# An antibody Fv against the nickel metallochaperone HypA

Target, hydrogenase maturation nickel metallochaperone HypA: MHDTFLNERIYEALLELCQKNKILKLNKVNIVVNMDSHISENSLREYFGERNNKIFGNWTEIIVEKQDVGKLNAVIKSIEGESSNE

Starting Fv: VH: EVQLVESGGGLVKPGGSLRLSCAASGFTFSTYIMHWVRQTPEKRLEWVATIFRNPSNTYFPDSVKGRFTISRDNAKNSLYLQMNSLRAEDTAVYYCARLLKDLRHLYTRTFEVWGQGTTVTVSS VL: DIVMTQTPLSLSVTPGQPASISCKSSQRYDDSDGNGDVNWYLQKPGQSPQLLIYYTSNRFSGVPDRFSGSGSGTDFTLKISRVEAEDVGVYYCMQGFGPSATFGGGTKVEIK

Co-folded model of the target and the binder:
Amino acid sequence: MHDTFLNERIYEALLELCQKNKILKLNKVNIVVNMDSHISENSLREYFGERNNKIFGNWTEIIVEKQDVGKLNAVIKSIEGESSNE
Amino acid sequence: EVQLVESGGGLVKPGGSLRLSCAASGFTFSTYIMHWVRQTPEKRLEWVATIFRNPSNTYFPDSVKGRFTISRDNAKNSLYLQMNSLRAEDTAVYYCARLLKDLRHLYTRTFEVWGQGTTVTVSS
Amino acid sequence: DIVMTQTPLSLSVTPGQPASISCKSSQRYDDSDGNGDVNWYLQKPGQSPQLLIYYTSNRFSGVPDRFSGSGSGTDFTLKISRVEAEDVGVYYCMQGFGPSATFGGGTKVEIK
């Protein structure tokens, strides 16, 4: 049911990507998970909702696709968001 | 330059305790998943502990689970390994290592940068 | 637990000749392209391990192109196209899959 290790890896990778790209508000993320994964949009929203982070919210569109990316693996395919001016 | 420097190794009797430290420099320590890996006298490499950016999220193999604790202090750029109830088979050179960040392969664990190691000897 | 079995245990090579090291895992974990989370490390004499290859075939930054990795399913290979004196040491494969990581037993490479 829970894959805590993979969920936390996804969460940390999203934080890293947002920081690198100066994204303050994440509007959309597309995640590819392996065919055997129990990860879904709902499971990710639940996991992210347990975190104290204001970049994610009920406005964030989460798309989860299933592909053969290796046993238990996941990939962040793309992100879209609102950035700070630099 | 990225550096990891371990310390705190020494000689300890079975059943004893020892705390290892790893000082990190040259990178933003707080954003990396960190690990301990040991090398036995027979030159086998064994993963020992992992700690996420969230320090409450930790992982251990069964051989050390319940005896070892991994922790971090992001303000001091330091990683720690508390080893309790030490056994002869815990004798090894202990390395700290940082995770290679690979956003294409999130379930992977690649040890990108290794420290120089600190030696722990457990014997009577 | 995944077991990683390396062969040979040791290898003595004339300089300039190729070398090949095999690593076999007890479980299949490759993706549809045949890549798995198999990493290769080199420990030179008196040094700590250093990363050579990650995710089957990706050379780490600064690793010479004479090193190449390949494999699929349970069978993975590290090749050195022309062995040089600086390549002496112990080579380890590793599977870093998920909450655990498992190393092979090592292959010692020496110059003849």
């Amino acid at each position: 049911m829970h894959d805590t290790f993979l969920n936390e890896r996804i969460y940390e990778a999203l934080l890293e990507l947002c920081q690198k790209n100066k994204i303050l508000k994440l509007n959309k993320v597309n995640i590819v998970v392996n065919m055997d994964s129990h990860i879904s949009e709902n499971s990710l929203r639940e996991y992210f909702g347990e975190r104290n982070n204001k970049i994610f919210g009920n406005w964030t569109e989460i798309i989860v696709e299933k592909q053969d990316v290796g046993k238990l693996n996941a990939v962040i395919k793309s992100i879209e968001g609102e950035s700070s001016n630099e | 330059e990225v550096q990891l420097v371990e310390s705190g190794g020494g000689l300890v009797k079975p059943g004893g305790s020892l705390r290892l430290s790893c000082a990190a420099s040259g990178f933003t320590f707080s954003t990396y998943i960190m690990h301990w890996v040991r090398q036995t006298p027979e030159k086998r490499l064994e993963w020992v502990a992992t700690i996420f950016r969230n320090p409450s999220n930790t992982y251990f193999p069964d051989s050390v689970k319940g005896r070892f604790t991994i922790s971090r202090d992001n303000a001091k750029n330091s990683l720690y390994l508390q080893m309790n109830s030490l056994r002869a088979e815990d004798t090894a050179v202990y390395y700290c290592a940082r995770l290679l960040k690979d956003l294409r392969h999130l379930y992977t664990r690649t040890f990108e940068v290794w420290g120089q190691g600190t030696t722990v000897t457990v014997s009577s | 637990d995944i077991v990683m079995t390396q062969t040979p245990l040791s290898l003595s090579v004339t300089p300039g000749q190729p070398a090949s090291i095999s690593c076999k895992s007890s479980q299949r974990y490759d993706d549809s392209d045949g890549n798995g989370d198999v990493n290769w490390y080199l420990q030179k004499p008196g040094q700590s391990p250093q990363l050579l290859i990650y995710y089957t075939s990706n050379r780490f930054s600064g690793v010479p192109d004479r090193f190449s990795g390949s494999g699929s399913g349970t069978d993975f290979t590290l090749k050195i196209s022309r062995v040089e004196a600086e390549d002496v040491g112990v080579y380890y494969c590793m599977q870093g899959f998920g909450p655990s990581a498992t190393f092979g037993g090592g292959t010692k490479v020496e110059i003849k």

Numbering runs sequentially along each chain and follows no antibody scheme. Binder residues are marked VH or VL. All structures and binding outcomes here come from computation, and none has been measured.

The site on HypA combines a helix, presenting F5, E8, R9, E12, A13, E16 and L17, with a loop and strand running from D68 to K77. In the starting Fv, CDR-H2 lies against the helix, VL meets the loop, and CDR-H3 spans helix and strand. Each candidate is made from the running best, initially this Fv, and compared with it.

## CDR-H3 and the neighbouring VL loops

Candidate 1 combines VH H to N at position 105, VH Y to I at 107 and VL G to I at 98. It is predicted to bind worse. VH Y107 had rested against target F5, L6, L72 and N73, while the other two residues only grazed HypA. Losing that ring is a plausible cause, but the variant cannot be placed reliably and no mutation is isolated.

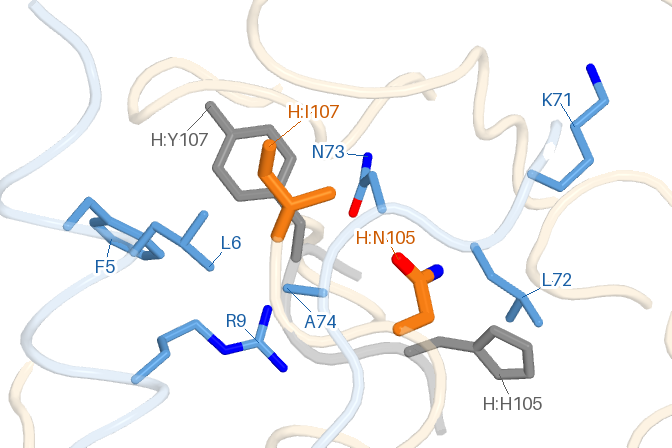
VH Y to I at 107 and H to N at 105, with old side chains gray, new ones orange, and target residues including F5, L72 and N73 blue. Each close-up shows one of several predicted models, with close polar atoms joined by dashes; the text goes by what most predictions agree on, which may be fewer bonds.

Candidate 2 carries VH K to N at position 101, VH L to K at 106 and VL F to Q at 97, and comes out behind in the prediction. It removes the charge that paired with target E16, the leucine against target I10 and A74, and the ring against target L72. Any of these could matter, and the new contacts are uncertain.

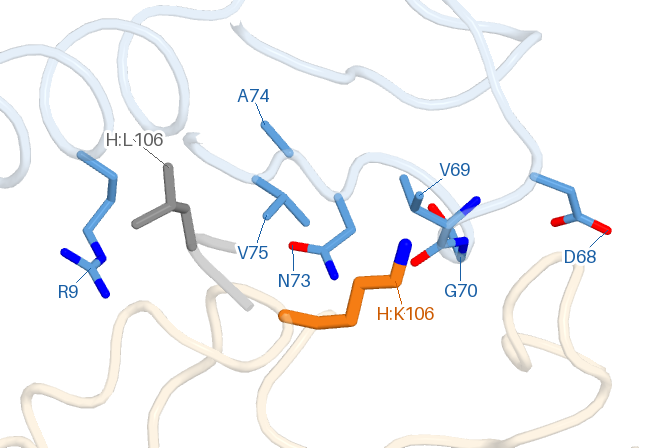
VH L to K at 106, laid onto the earlier pose, near target R9, N73 and A74.

Candidate 3, VL D to Y at position 37, is predicted to be tolerated, without gain. The aspartate had no lasting contact and the tyrosine only brushes target N73, so the larger side chain seems to add little. The aspartate stays.

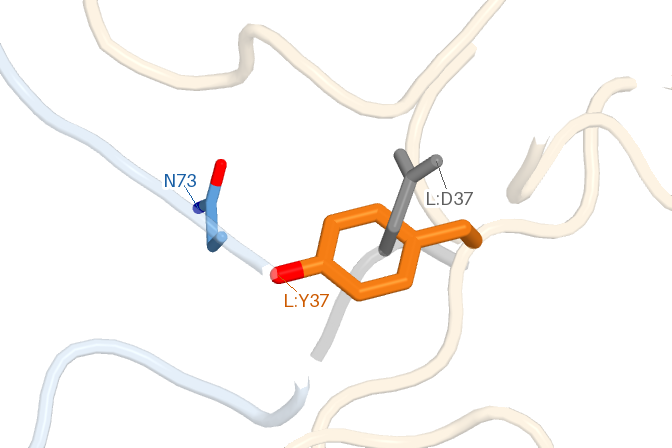
VL D to Y at 37 beside target N73.

Candidate 4 changes VH R to W at position 53, L to V at 103 and Y to M at 107. Predicted affinity is lower. The original residues met target E12, the A13/L17 patch and the surface around F5, respectively. With no dependable model of the new complex, the loss cannot be assigned among them.

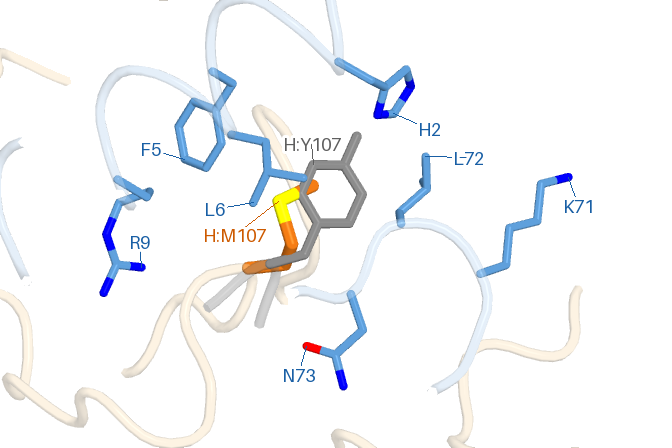
VH Y to M at 107 among target F5, L6, L72 and N73.

In candidate 5, VL takes Y to W at position 55, F to E at 97 and P to M at 99, and the modelled interface deteriorates. Only VL F97 had made substantial contact, with target L72. A carboxylate probably suits that leucine poorly, although the variant's placement is unresolved and the other mutations may contribute.

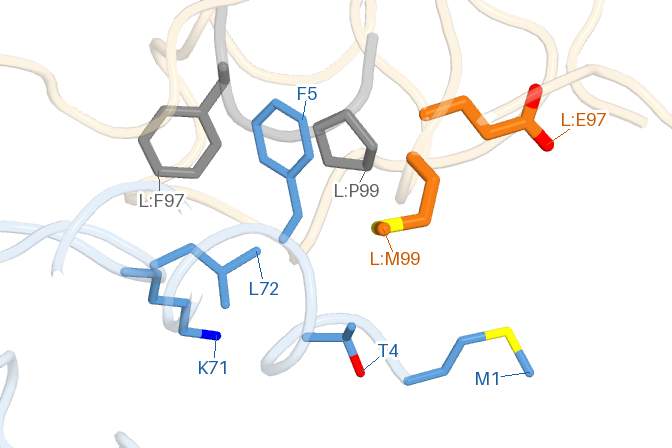
VL P to M at 99 and F to E at 97 near target F5, K71 and L72.

Candidate 6 is VH L to S at position 106 alone, which is predicted to be damaging. The leucine lay against target I10 and A74, and its backbone hydrogen-bonded to target R9, N73 and A74. No trustworthy pose emerges, but serine has the same backbone groups, which suggests that the hydrophobic side chain matters.

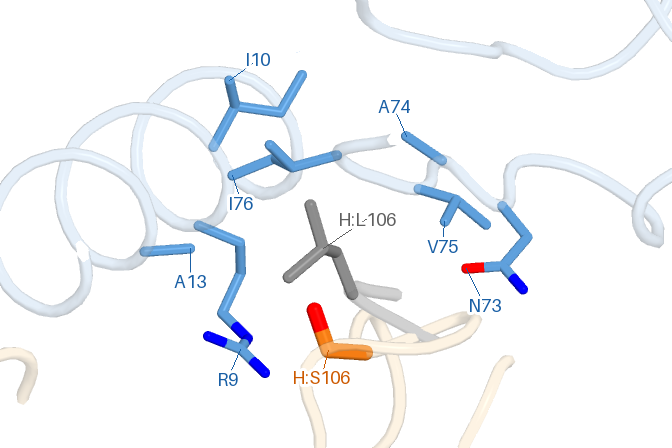
VH L to S at 106, overlaid on the earlier pose, with target R9, I10 and A74.

Candidate 7 brings together VH R to Q at position 104, VH Y to R at 107 and VL D to N at 33. It is predicted to bind better and becomes the running best. VH R107 keeps the tyrosine's contacts with target F5, L6 and L72 and adds a salt bridge to target D3, as arginine's long stem and charged tip allow. VH Q104 gains a backbone hydrogen bond to target N73, while VL N33 makes no steady contact.

Elsewhere, VH L99 meets target R9 and VL S32 bonds to target D68, but VH L103 loses target A13 and VL F97 loses target L72. All three mutations carry forward, and none can be credited alone.

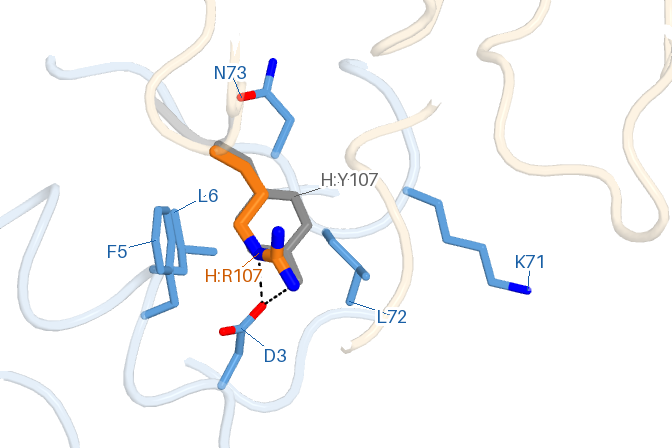
VH Y to R at 107 with target D3, F5, L6 and L72.

## CDR-H2 along the target helix

Candidate 8 has VH F to H at position 52, VH Y to F at 59 and VL S to T at 32. Predicted affinity is far lower. VH F52 had covered target F5, E8, R9 and E12, VH Y59 hydrogen-bonded to target T4 and F5, and VL S32 to target D68. A more polar ring, a missing hydroxyl or an added methyl could each disturb this fit, but the new arrangement is uncertain.

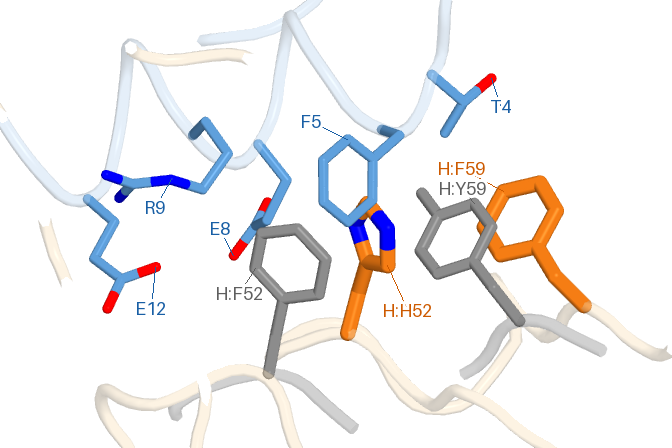
VH F to H at 52 and Y to F at 59 against target T4, F5, E8, R9 and E12.

Candidate 9, with VH R to L at position 53, N to V at 57 and L to H at 99, comes out behind in the prediction. VH L53 still touches target E12, but the salt bridge to target E16 goes, as do the backbone bonds from VH 53 and 54 to E12. VH V57 loses target E8, and VH H99 only skims target R9, where leucine had fitted closely. This candidate cannot separate those effects.

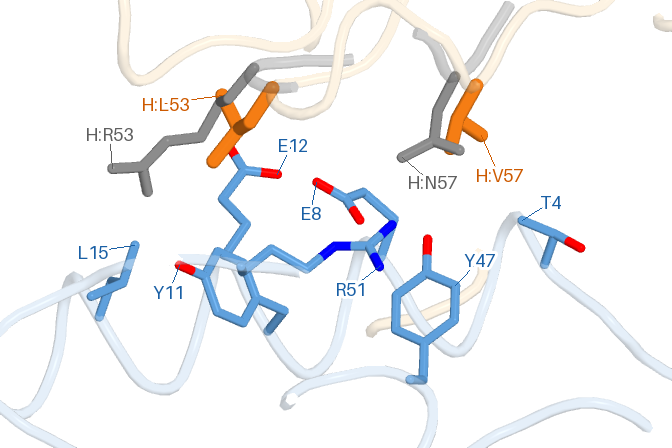
VH R to L at 53 and N to V at 57, with the old binder laid onto the new pose, near target E8, E12 and R51.

Candidate 10, VH R to Q at position 53, leaves predicted affinity about level and is not kept. Glutamine stays against target E12, though the same salt bridge and backbone bonds disappear, along with the contact between VH F52 and E12. Those interactions appear dispensable here.

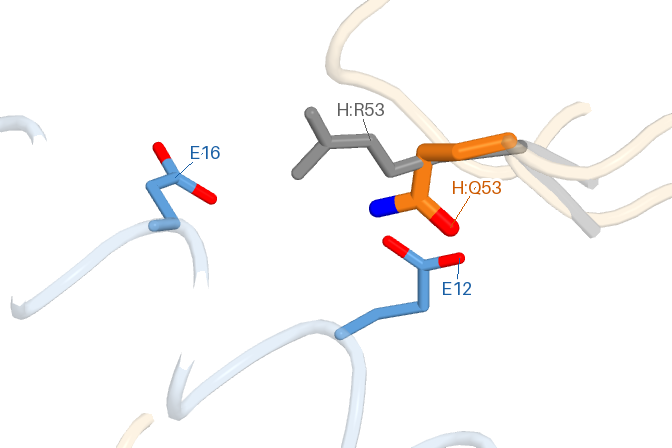
VH R to Q at 53 beside target E12 and E16.

## The VH loops across helix and strand

With candidate 11, VH T to P at position 108, the modelled interface improves greatly, giving a new running best. Threonine's backbone bond to target R9 goes, and proline touches HypA only lightly. VH L106 also loses its backbone bonds to target R9 and N73 and its contact with V75, while VH L103 gains target A13, E16 and K20. Proline's own contacts do not explain the gain; its restricted backbone may hold CDR-H3 in a favorable shape.

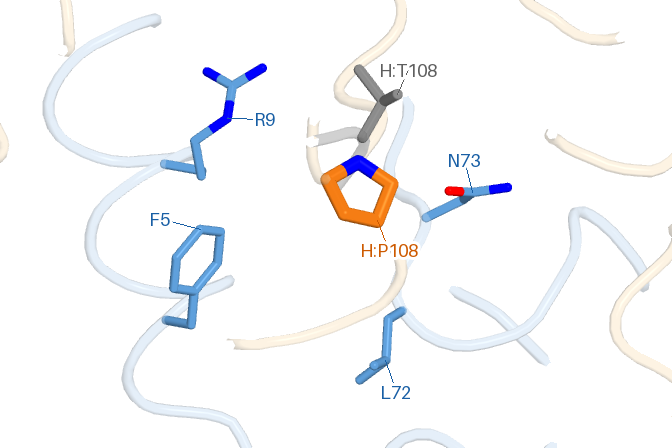
VH T to P at 108 near target F5, R9, L72 and N73.

Candidate 12 changes VH N to S at position 57 and is predicted to bind about as well. Serine remains against target E8 without asparagine's hydrogen bond, suggesting that the bond is worth little. The running best is unchanged.

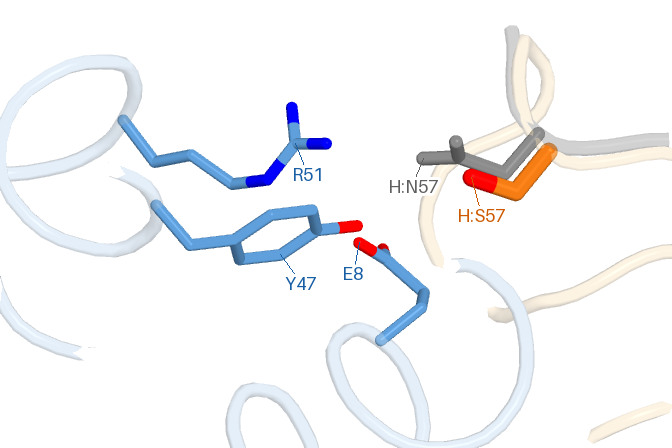
VH N to S at 57 with target E8, Y47 and R51.

Candidate 13 combines VH R to H at position 53, N to Y at 54 and L to E at 106, and is predicted to bind far worse. VH R53 and N54 had made backbone bonds to target E12, and VH L106 sat among target R9, I10, A13, A74 and I76. Burying a charge in that largely nonpolar spot is probably costly, though the mutations are not separated and no reliable pose results.

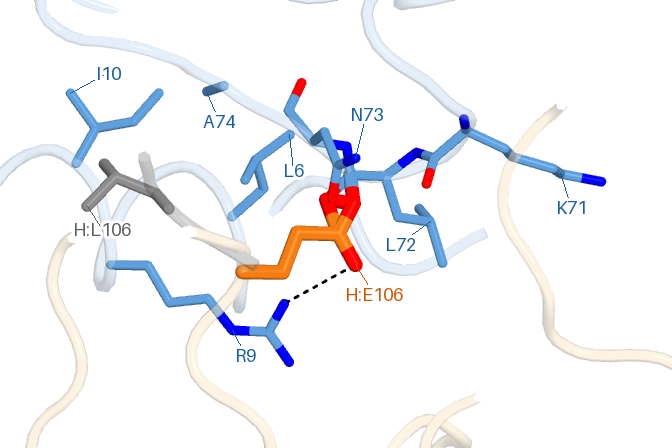
VH L to E at 106 near target L6, R9, I10 and A74.

Candidate 14, VH L to Y at position 103, is predicted to be severely damaging. Tyrosine keeps target A13, E16 and L17 and adds a hydrogen bond to E16, but loses K20. VH Q104 and H105 lose their respective holds on target I76 and V75, and VH L106 trades target A13 for its earlier R9, N73 and V75 contacts. The bulkier ring seems to shift the loop along the strand.

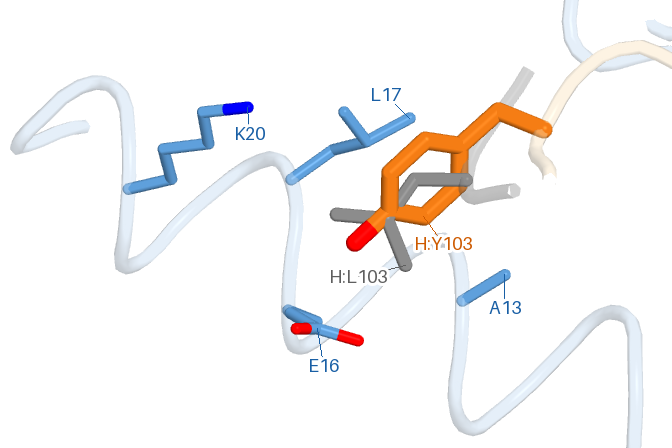
VH L to Y at 103 against target A13, E16, L17 and K20.

Candidate 15 swaps VH K to R at position 101 and falls far behind in the prediction. Arginine retains the salt bridge to target E16 but not lysine's close packing there, and VH R53 gains a bond to the backbone of target E12. Shape may matter as well as charge, though these small changes hardly explain so large a loss.

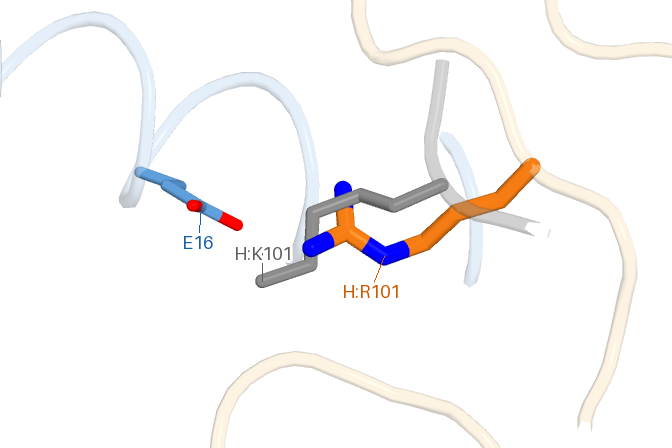
VH K to R at 101 beside target E16.

## Around target E8 and E12

Candidate 16, VH N to V at position 57, comes out ahead in the prediction and becomes the running best. Valine rests against target E8 without a hydrogen bond, perhaps fitting the glutamate's carbon stem better than asparagine or serine does. VH Q104 also gains a bond to the backbone of target I76, and VL P99 meets target F5. Candidate 9 included this mutation, so its loss probably arose from the accompanying mutations or the earlier background.

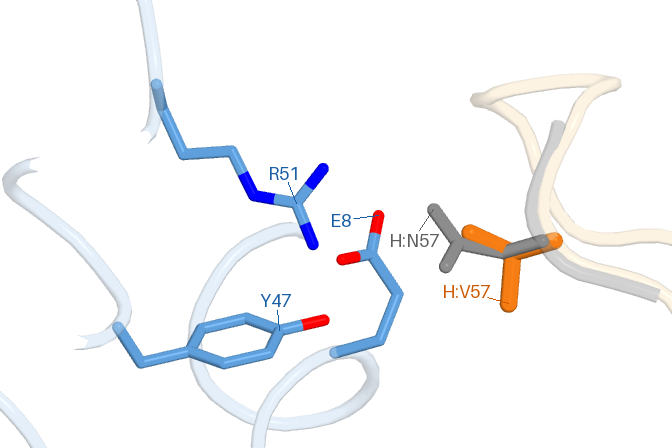
VH N to V at 57 with target E8, Y47 and R51.

Candidate 17 changes VH F to E at position 52, and predicted affinity is lower. Glutamate forms a salt bridge with target R9, which VH I33 now also touches, but it gives up target F5 and E12. VH R53 and N54 lose their backbone bonds to E12, and VH R109 leaves F5. The new charge pair apparently cannot replace the ring's broad coverage.

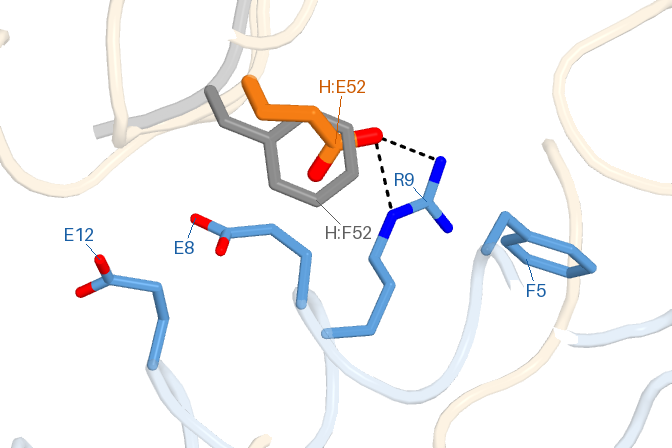
VH F to E at 52 among target F5, E8, R9 and E12.

Candidate 18 carries VH R to A at position 53, VL D to L at 30 and VL N to D at 33. It draws level in the prediction and is not adopted. Alanine loses arginine's side-chain contacts but keeps the backbone bond to target E12. Both VL positions remain peripheral, and VL D31 no longer sits close to the like-charged target D68. The effects may be small or may cancel.

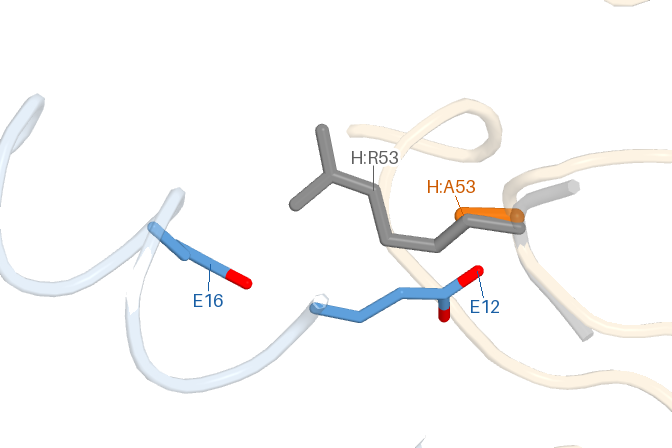
VH R to A at 53 near target E12 and E16.

## The whole interface

The overall best is candidate 16, which is predicted to bind far better than the starting Fv and has a confidently modelled interface. It carries VH N to V at position 57, R to Q at 104, Y to R at 107 and T to P at 108, plus VL D to N at 33.

Final Fv: VH: EVQLVESGGGLVKPGGSLRLSCAASGFTFSTYIMHWVRQTPEKRLEWVATIFRNPSVTYFPDSVKGRFTISRDNAKNSLYLQMNSLRAEDTAVYYCARLLKDLQHLRPRTFEVWGQGTTVTVSS VL: DIVMTQTPLSLSVTPGQPASISCKSSQRYDDSNGNGDVNWYLQKPGQSPQLLIYYTSNRFSGVPDRFSGSGSGTDFTLKISRVEAEDVGVYYCMQGFGPSATFGGGTKVEIK

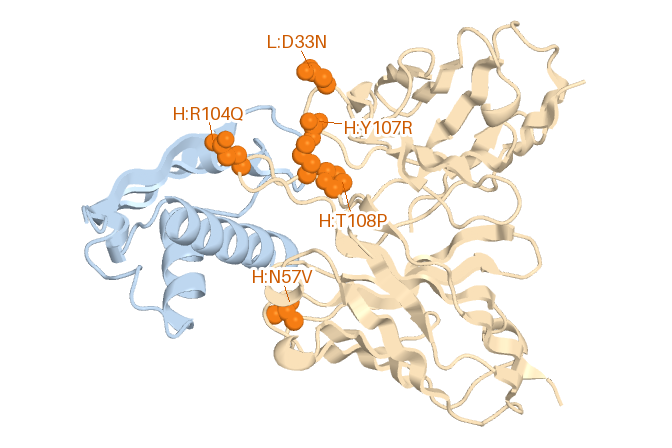
The final complex, with HypA pale blue, the Fv pale orange and side chains that differ from the start as orange spheres.

Along the HypA helix, the predictions favor phenylalanine at VH 52 over target F5, E8, R9 and E12, lysine at VH 101 against target E16, and leucine at VH 103 against target A13 and L17. They also favor leucine at VH 106, between helix and strand, where CDR-H3 pairs its backbone with target A74 and I76. Proline at VH 108 and the small, nonpolar valine at VH 57 are each predicted to be advantageous as single mutations.

VH Q104, VH R107 and VL N33 are supported only as a group, and the salt bridge to target D3 is absent from the final model. VH Y59, VL S32 and VL F97 contact target F5, D68 and L72, respectively, and seem worth keeping, though none is varied alone. VH 53 and VL 37 show some room for substitution.

The predictions argue against a charge in place of the ring at VH 52, a small polar or probably a charged residue at VH 106, a bulky ring at VH 103, and even arginine for lysine at VH 101. At these positions they favor keeping a close fit over adding a hydrogen bond or salt bridge at its expense.